# Mutations in an antibody Fv against a Lactococcus methyltransferase

The target was 3-demethylubiquinone-9 3-methyltransferase from Lactococcus, possibly a single domain of it.

Target sequence: MSILLDLNSEDKEAMAEAQEFWNHLSDSGKVTINMPFEEQFWGGAMGDFTDKYGVRWMLHAQPYSKLGEM

Starting Fv, numbered sequentially along each chain: VH: EVQLVQSGAEVKKPGSSVKVSCKASGYTFTKSAIHWVRQAPGQGLEWIGYIDSFRGATKYAQKFQGRVTLTSDKSTSTAYMELSSLRSEDTAVYYCARYLDFYGGLDVWGQGTTVTVSS VL: DIQMTQSPSSLSASVGDRVTITCRASEHIFDFLSWYQQKPGKVPKLLIYNTKNLHEGVPSRFSGSGSGTDFTLTISSLQPEDVATYYCQHSMFFLFTFGQGTRLEIK

Backbone model:
Amino acid sequence: MSILLDLNSEDKEAMAEAQEFWNHLSDSGKVTINMPFEEQFWGGAMGDFTDKYGVRWMLHAQPYSKLGEM
Amino acid sequence: EVQLVQSGAEVKKPGSSVKVSCKASGYTFTKSAIHWVRQAPGQGLEWIGYIDSFRGATKYAQKFQGRVTLTSDKSTSTAYMELSSLRSEDTAVYYCARYLDFYGGLDVWGQGTTVTVSS
Amino acid sequence: DIQMTQSPSSLSASVGDRVTITCRASEHIFDFLSWYQQKPGKVPKLLIYNTKNLHEGVPSRFSGSGSGTDFTLTISSLQPEDVATYYCQHSMFFLFTFGQGTRLEIK
């Protein structure tokens, strides 16, 4: 089972909240970090972790003004 | 025009290594990742891994972990795949392909490099 | 790892037929699925990304649908140049596994 949290990296308040959420989880020691929440080449960020129930979570951020530019 | 141009065919002995290059042109190399995919004769596509062309971060398929190394050179816009401890089942065409965006696919492919592993 | 299973493995159809090819993921992959076409002797070509978005230059007779675990590539009216092997690929968790392929031929 997997959960996706997706947000607009252009929203600075949302990004700050997401980073704080991530830091809290990471510092808690209650999850397994598979990929740290880090900046990516497309201008956003991506990280994933597994919780104690085996559920894998993806936190993804991308600049919404650039969606569909491919 | 966006292009990925790969190095030429290789014939290798079992136990040796091969390094394939993939030169990008026509776009901003450091705003992309390069994926590597292979196809054995008569078989389907098999994903090997990717490299982020800016930071050099890599991800490998589990099957290749420990045998493959992906690198890139920003100054020449070139990605490299090195596969070690070659076996006959590594005989395949090796492709590089461009990845621009989380939601995107592999939108530009190199011409492929045939690697033949035989004694 | 997430496995991608395509159906059918091969098929033959007539020009003008509606053709559907399915791809099933072993786990939920949201919409993180792409479709590729590989004509005989050619390099693969992206058809569809993120389940339903046509890549630039792809004819409108191609479409993608589905979500979660069950995905479909549809060719609304088969043309002779559509003879190829078709592959799905997921991108969940930065792992990019292909399906085994579906070979399409013209009768």
């Amino acid at each position: 089972m997997s959960i996706l949290l997706d947000l607009n990296s252009e929203d600075k308040e949302a990004m700050a909240e997401a980073q704080e959420f991530w830091n809290h989880l990471s510092d808690s020691g209650k999850v397994t970090i598979n990929m740290p929440f880090e900046e990516q080449f497309w201008g956003g960020a991506m990280g994933d972790f597994t919780d104690k129930y085996g559920v894998r979570w993806m936190l993804h951020a991308q600049p919404y003004s650039k969606l569909g530019e491919m | 025009e966006v292009q990925l141009v790969q190095s030429g065919a290789e014939v290798k002995k079992p136990g040796s290594s091969v390094k394939v290059s993939c030169k990008a042109s026509g776009y901003t190399f450091t705003k992309s990742a390069i994926h590597w995919v292979r196809q054995a004769p008569g078989q389907g596509l098999e994903w090997i891994g990717y490299i982020d062309s800016f930071r050099g971060a890599t991800k490998y398929a589990q099957k290749f972990q420990g045998r493959v190394t992906l690198t890139s050179d920003k100054s020449t816009s070139t990605a490299y795949m090195e596969l070690s401890s070659l076996r006959s089942e590594d005989t395949a065409v090796y492709y590089c392909a461009r990845y621009l965006d989380f939601y995107g696919g592999l939108d530009v492919w190199g011409q492929g490099t045939t690697v033949t592993v035989s004694s | 790892d997430i496995q991608m299973t395509q159906s059918p493995s091969s098929l033959s159809a007539s020009v003008g037929d509606r053709v559907t090819i399915t791809c099933r993921a072993s786990e939920h992959i949201f919409d993180f699925l792409s479709w590729y076409q590989q004509k005989p002797g050619k390099v693969p070509k992206l058809l569809i990304y993120n389940t339903k978005n046509l890549h630039e230059g792809v004819p409108s007779r191609f479409s993608g649908s589905g979500s979660g675990t069950d995905f479909t590539l549809t060719i609304s009216s088969l043309q002779p140049e559509d003879v190829a092997t078709y592959y799905c690929q997921h991108s969940m968790f930065f792992l990019f596994t292909f399906g085994q392929g579906t070979r399409l031929e013209i009768k």

All structures and outcomes here were predicted by computer, and none was tested experimentally.

## VH F102->L

VH F102->L, in CDR-H3, was predicted to weaken binding. The phenylalanine had lain against target W42, M58 and H60, whereas leucine reached only H60. Nearby, VH D101 lost its hydrogen bond to target Q62, and VH Y103 came away from target L67. A smaller, branched side chain probably could not span the patch as a flat ring did. The starting design remained the incumbent.

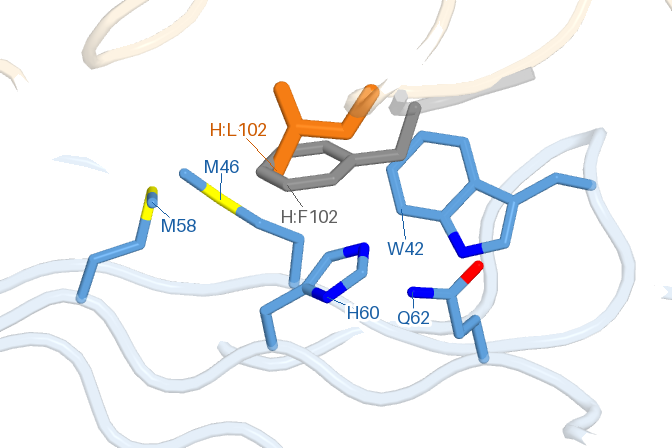
VH F102->L near target W42, M58 and H60, with the old side chain gray, the new one orange and target residues blue. These views use one predicted model apiece and draw its polar contacts as dashes; a bond that most other predictions lack is treated as absent in the text.

## VH R55->I and VH Y103->G

All told, the mutant with VH R55->I and VH Y103->G was expected to bind far more weakly. In CDR-H2, the arginine had formed a salt bridge with target E38 and a hydrogen bond to the E39 backbone. In CDR-H3, the tyrosine had hydrogen-bonded to target D6 and rested on H60, Q62 and L67. Neither replacement could supply those side-chain interactions, but the mutant could not be placed reliably and the blame could not be divided. Both mutations were dropped.

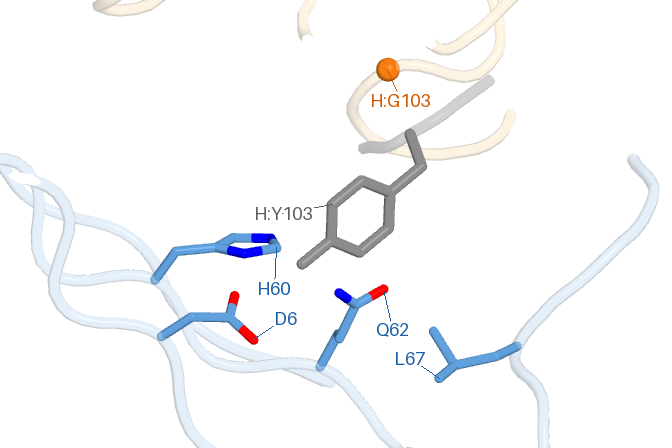
VH Y103->G with target D6, H60, Q62 and L67.

## VH D107->E

Carrying VH D107->E, the Fv was predicted to attach much less firmly. This CDR-H3 aspartate had only grazed target M70, and the mutant had no dependable docking, so the contacts did not explain the loss. With the charge conserved, the extra methylene may have disturbed the base of the loop. The aspartate stayed.

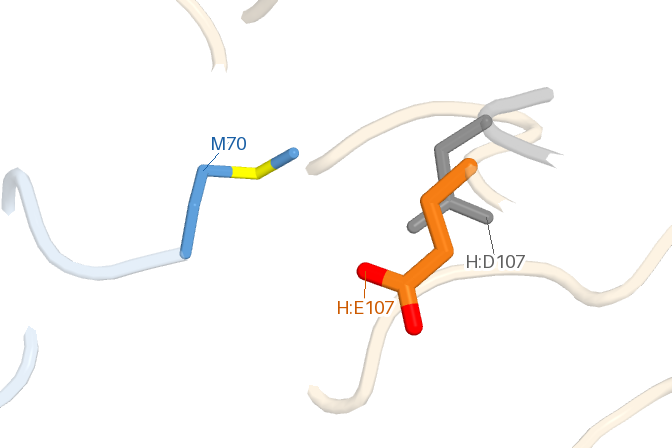
VH D107->E beside target M70.

## VL F30->N

The VL F30->N mutant was modelled as engaging the target less strongly than the incumbent. The CDR-L1 phenylalanine had covered S2, I3 and L4 on the target's N-terminal strand. The mutant's position was uncertain, but a small polar amide seemed a poor substitute on that largely greasy surface, and it was not kept.

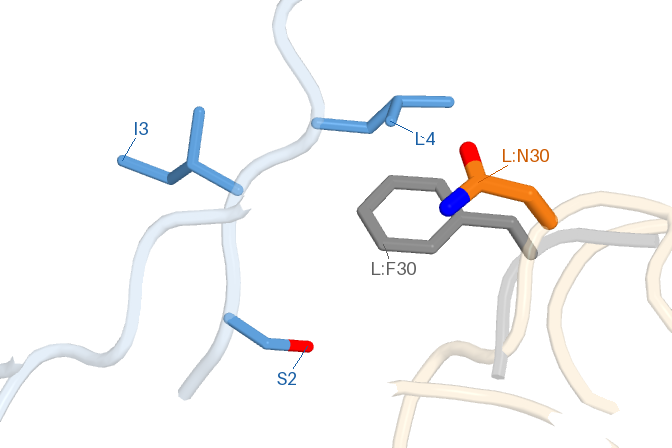
VL F30->N with target S2, I3 and L4.

## VH D52->N

VH D52->N greatly weakened predicted binding and was discarded. The aspartate, in CDR-H2, had just brushed target F41, and the mutant gave no trustworthy complex. So light a contact did not account for the result. Since the two side chains are nearly the same shape, the charge or hydrogen-bonding pattern may have helped organize the loop.

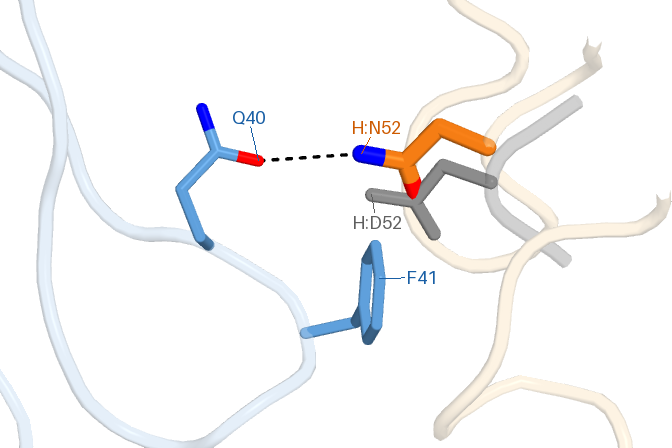
VH D52->N near target Q40 and F41.

## VH T30->V

On balance, the VH T30->V mutant was expected to bind about as well as the incumbent. Threonine and valine alike sat in CDR-H1 at the very fringe of target F41. Trading a hydroxyl for a methyl apparently mattered little so far out, and the incumbent was retained.

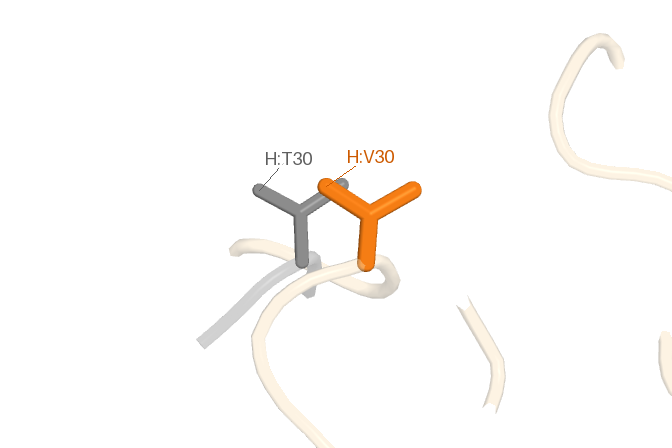
VH T30->V, with no target residue near enough to be drawn.

## VH D52->T and VH Y99->G

With VH D52->T and VH Y99->G, the Fv was predicted to hold on far less firmly. The aspartate had been marginal to target F41, while the CDR-H3 tyrosine had packed against it. No convincing arrangement emerged for the mutant. Removing the ring could have cost F41 its support, but VH D52 had already proved sensitive alone, so either mutation might have been responsible. Neither was kept.

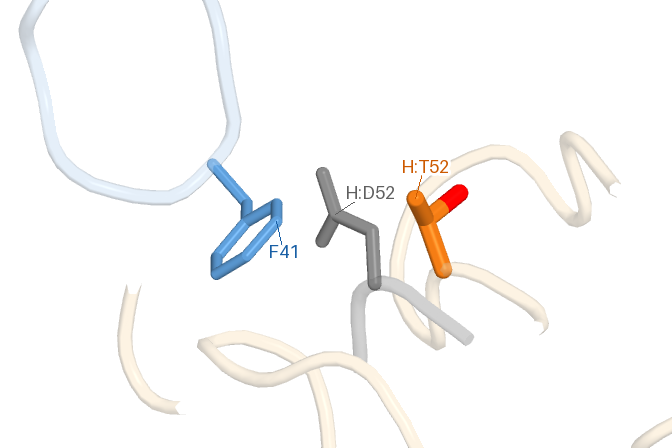
VH D52->T beside target F41.

## VH A33->N

The VH A33->N mutant was computed to engage the target much less strongly than the incumbent. The CDR-H1 alanine had sat directly against F41, which projects from a target loop. The mutant could not be docked with confidence. Most likely a larger, polar side chain crowded the space that the ring needed, and the alanine was retained.

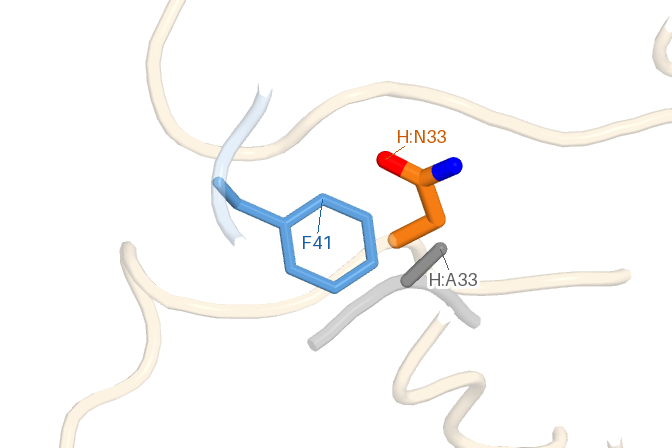
VH A33->N beside target F41.

## VL F93->W

VL F93->W, in CDR-L3, strengthened predicted binding. Tryptophan kept the phenylalanine's contacts with target S2, D48, R56 and M58 and added W57, plausibly because the broader indole covered more of these strands. Elsewhere, VH F54 settled against target E39, and VH K59 no longer lay close to the like charge of target R56, either of which may have helped. This mutant became the incumbent.

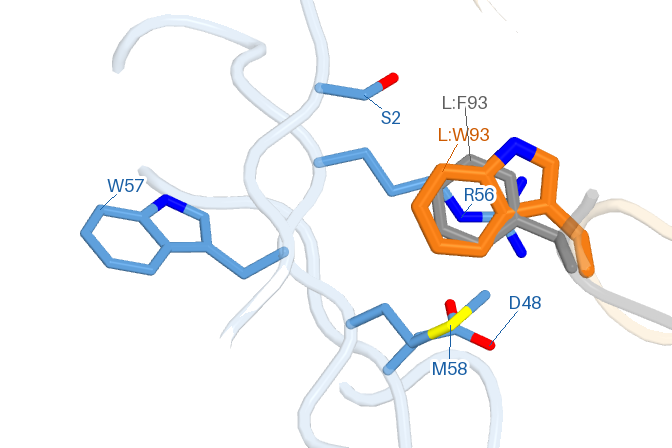
VL F93->W with target S2, D48, R56, W57 and M58.

## VH K59->L

Overall, the VH K59->L mutant was expected to bind more weakly. Both side chains at this CDR-H2 position made only glancing contact with target M35, which left the loss unexplained. The lysine had already moved clear of target R56, so there was presumably little repulsion left to relieve. It stayed.

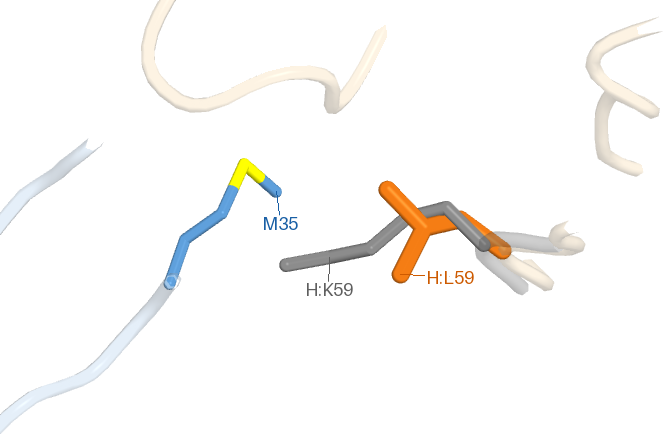
VH K59->L near target M35.

## VH R55->K and VL H55->Y

Carrying VH R55->K and VL H55->Y, the Fv was predicted to attach more firmly. In the incumbent, the arginine had paired with the charge of target E39 and hydrogen-bonded to its backbone. The lysine scarcely reached E39, and VH F54 lost its packing on target E39 and F41. In CDR-L2, however, tyrosine packed against the target's C-terminal M70, which histidine had only skimmed.

An aromatic ring suits a methionine, making that a plausible source of the gain, but neither mutation was tested alone. Both were carried forward.

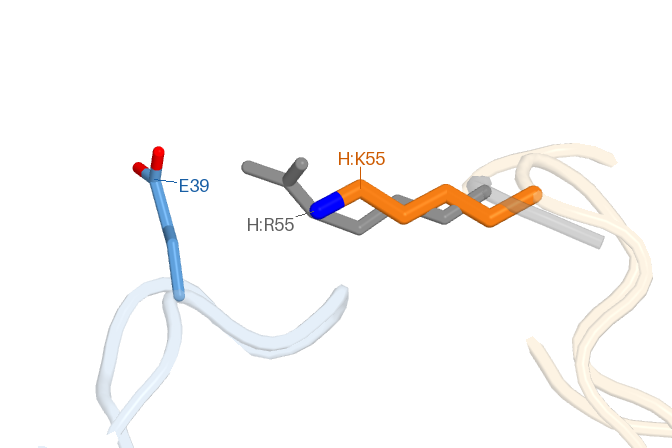
VH R55->K beside target E39.

## VH Y99->D

The VH Y99->D mutant was modelled as engaging the target far less strongly than the incumbent. Aspartate still touched target F41, but offered a carboxylate where there had been an aromatic partner, probably at a cost in desolvation. Other CDR-H3 contacts shifted too: VH F102 gained target M46 but left M58 and H60, and VH D101 lost its hydrogen bond to target Q62. The mutation was rejected.

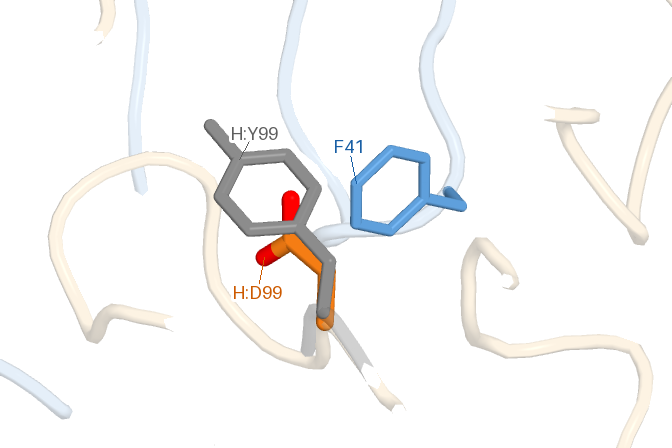
VH Y99->D beside target F41.

## VH Y103->P

VH Y103->P improved predicted binding and gave a new incumbent. Proline gave up the tyrosine's hydrogen bond to target D6 and its packing on L67, and barely met H60 and Q62. The bond from VH D101 to target Q62 also went. In exchange, VH F102 gained packing on target M46 and a backbone hydrogen bond to H60.

Proline restricts the backbone, and may have held CDR-H3 in a shape that seated its neighbor better. The tyrosine was evidently dispensable, although the flexible glycine tried earlier would have offered no such restraint.

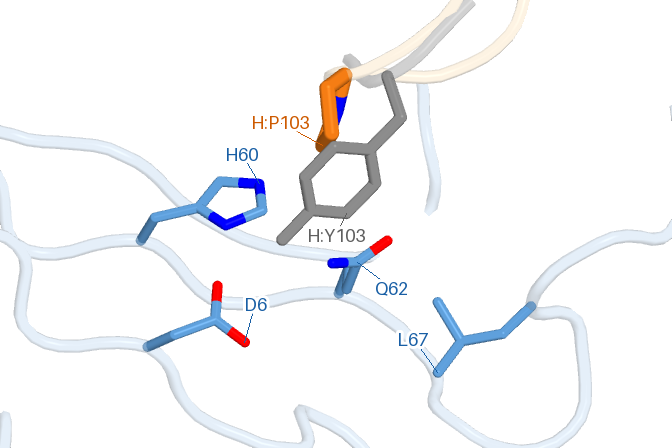
VH Y103->P with target D6, H60, Q62 and L67.

## VH G104->D

All told, the VH G104->D mutant was expected to bind much more weakly. Aspartate packed on target M70, which the glycine had hardly touched, and VH D101 came against target W42. But VH F102 lost its newly acquired M46 contact and backbone hydrogen bond to H60 on the target. CDR-H3 may have needed glycine to adopt that shape, and acids were unpromising partners for methionine and tryptophan. The glycine was kept.

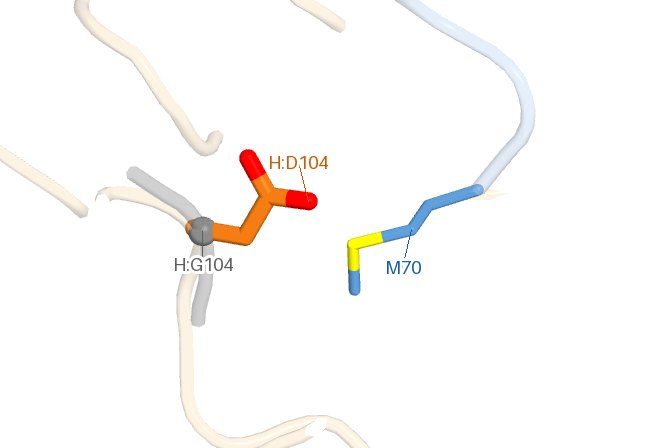
VH G104->D beside target M70.

## VH K55->S

With VH K55->S, predicted attachment was far less firm. In the model of this incumbent, the lysine made a salt bridge with target E38 and a hydrogen bond to the E39 backbone, much as the original arginine had. Serine held no lasting contact, and VL F94 also lost its packing on target Q40. This acidic stretch seemed to need a long, positively charged side chain, and the lysine stayed.

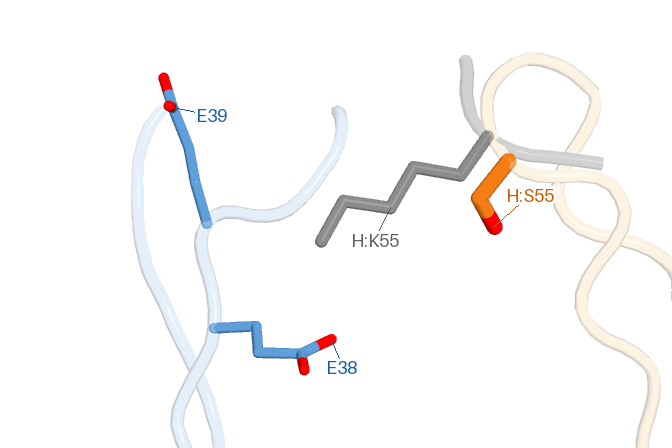
VH K55->S with target E38 and E39.

## VL Y49->T and VL W93->D

The mutant with VL Y49->T and VL W93->D was computed to engage the target much less strongly than the incumbent. The framework tyrosine had packed on target M70 and hydrogen-bonded to the backbone of G68 and M70, while threonine made no consistent contact. VH D107 lost its packing on M70 as well. Aspartate replaced the indole's broad coverage with a salt bridge to target R56, but lay near the like charge of target D48.

New contacts from VL H28 to target S2 and from VL M92 to target R56 did not compensate. Either lost ring could have mattered, and both mutations were dropped.

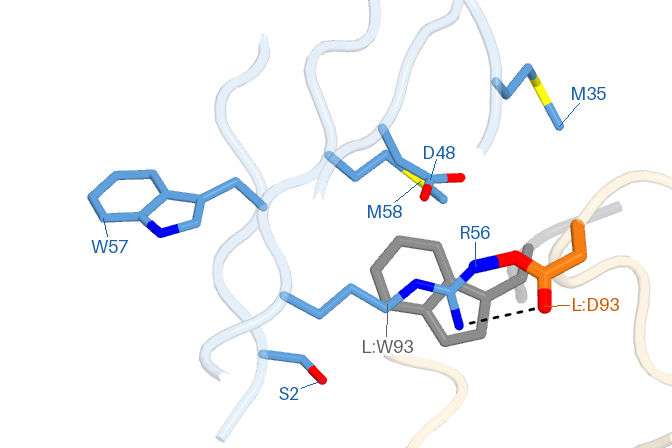
VL W93->D with target S2, D48, R56, W57 and M58.

## VH S32->N

VH S32->N sharply weakened predicted binding and was set aside. The CDR-H1 serine had made only a faint contact with target F41, and the mutant had no reliable placement, so the contacts gave no clear cause. As at the adjacent VH A33, there may have been too little room for asparagine.

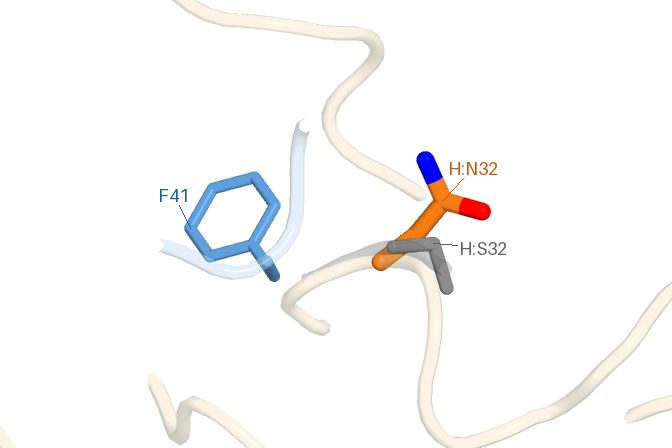
VH S32->N near target F41.

## VH F102->Y

Taken as a whole, the VH F102->Y mutant was expected to bind more strongly. Tyrosine preserved the packing on target W42, M46 and H60 and the backbone hydrogen bond to H60, and it also reached M58. No hydrogen bond was seen for the hydroxyl, so the benefit probably came from fuller coverage of the patch, consistent with the loss on shrinking to leucine. The mutation was kept.

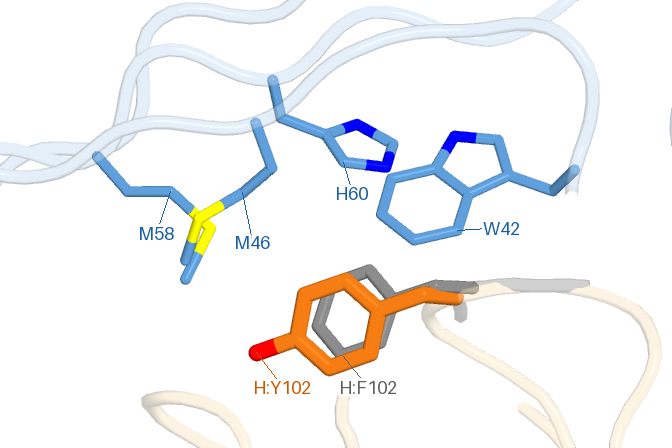
VH F102->Y with target W42, M46, M58 and H60.

## The resulting Fv and what the target favored

The best design carried VH R55->K, VH F102->Y, VH Y103->P, VL H55->Y and VL F93->W. It was predicted to bind far better than the starting Fv, with a confidently modelled interface.

Its sequence: VH: EVQLVQSGAEVKKPGSSVKVSCKASGYTFTKSAIHWVRQAPGQGLEWIGYIDSFKGATKYAQKFQGRVTLTSDKSTSTAYMELSSLRSEDTAVYYCARYLDYPGGLDVWGQGTTVTVSS VL: DIQMTQSPSSLSASVGDRVTITCRASEHIFDFLSWYQQKPGKVPKLLIYNTKNLYEGVPSRFSGSGSGTDFTLTISSLQPEDVATYYCQHSMWFLFTFGQGTRLEIK

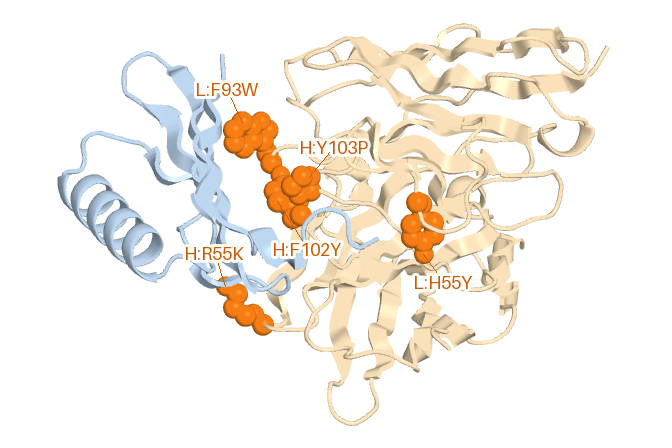
The whole final complex, with the target pale blue, the Fv pale orange and the side chains that differ from the start as orange spheres.

The predictions favored broad aromatic side chains over the target's strands: tyrosine at VH 102 across W42, M46, M58 and H60, tryptophan at VL 93 over D48 and R56 to M58, and phenylalanine at VL 30 on S2 to L4. VL F32, M92 and F94 completed that hydrophobic face but were never varied. Target M70 lay against tyrosines at VL 49 and VL 55, each tested only alongside another mutation.

Target F41 was best served by a ring at VH 99 and small residues at VH 32 and VH 33, with VH D52 and F54 alongside. Target E38 and E39 called for lysine or arginine at VH 55. Within CDR-H3, proline at VH 103 and glycine at VH 104 were preferred, apparently for the way they presented VH 102.

The models argued against putting acids on the hydrophobic patches, shrinking the rings at VH 99, VH 102 or VL 30, and crowding F41. They also disfavored even conservative changes at VH D52 and VH D107, where a light contact with the target had been no sign that a residue was free to change.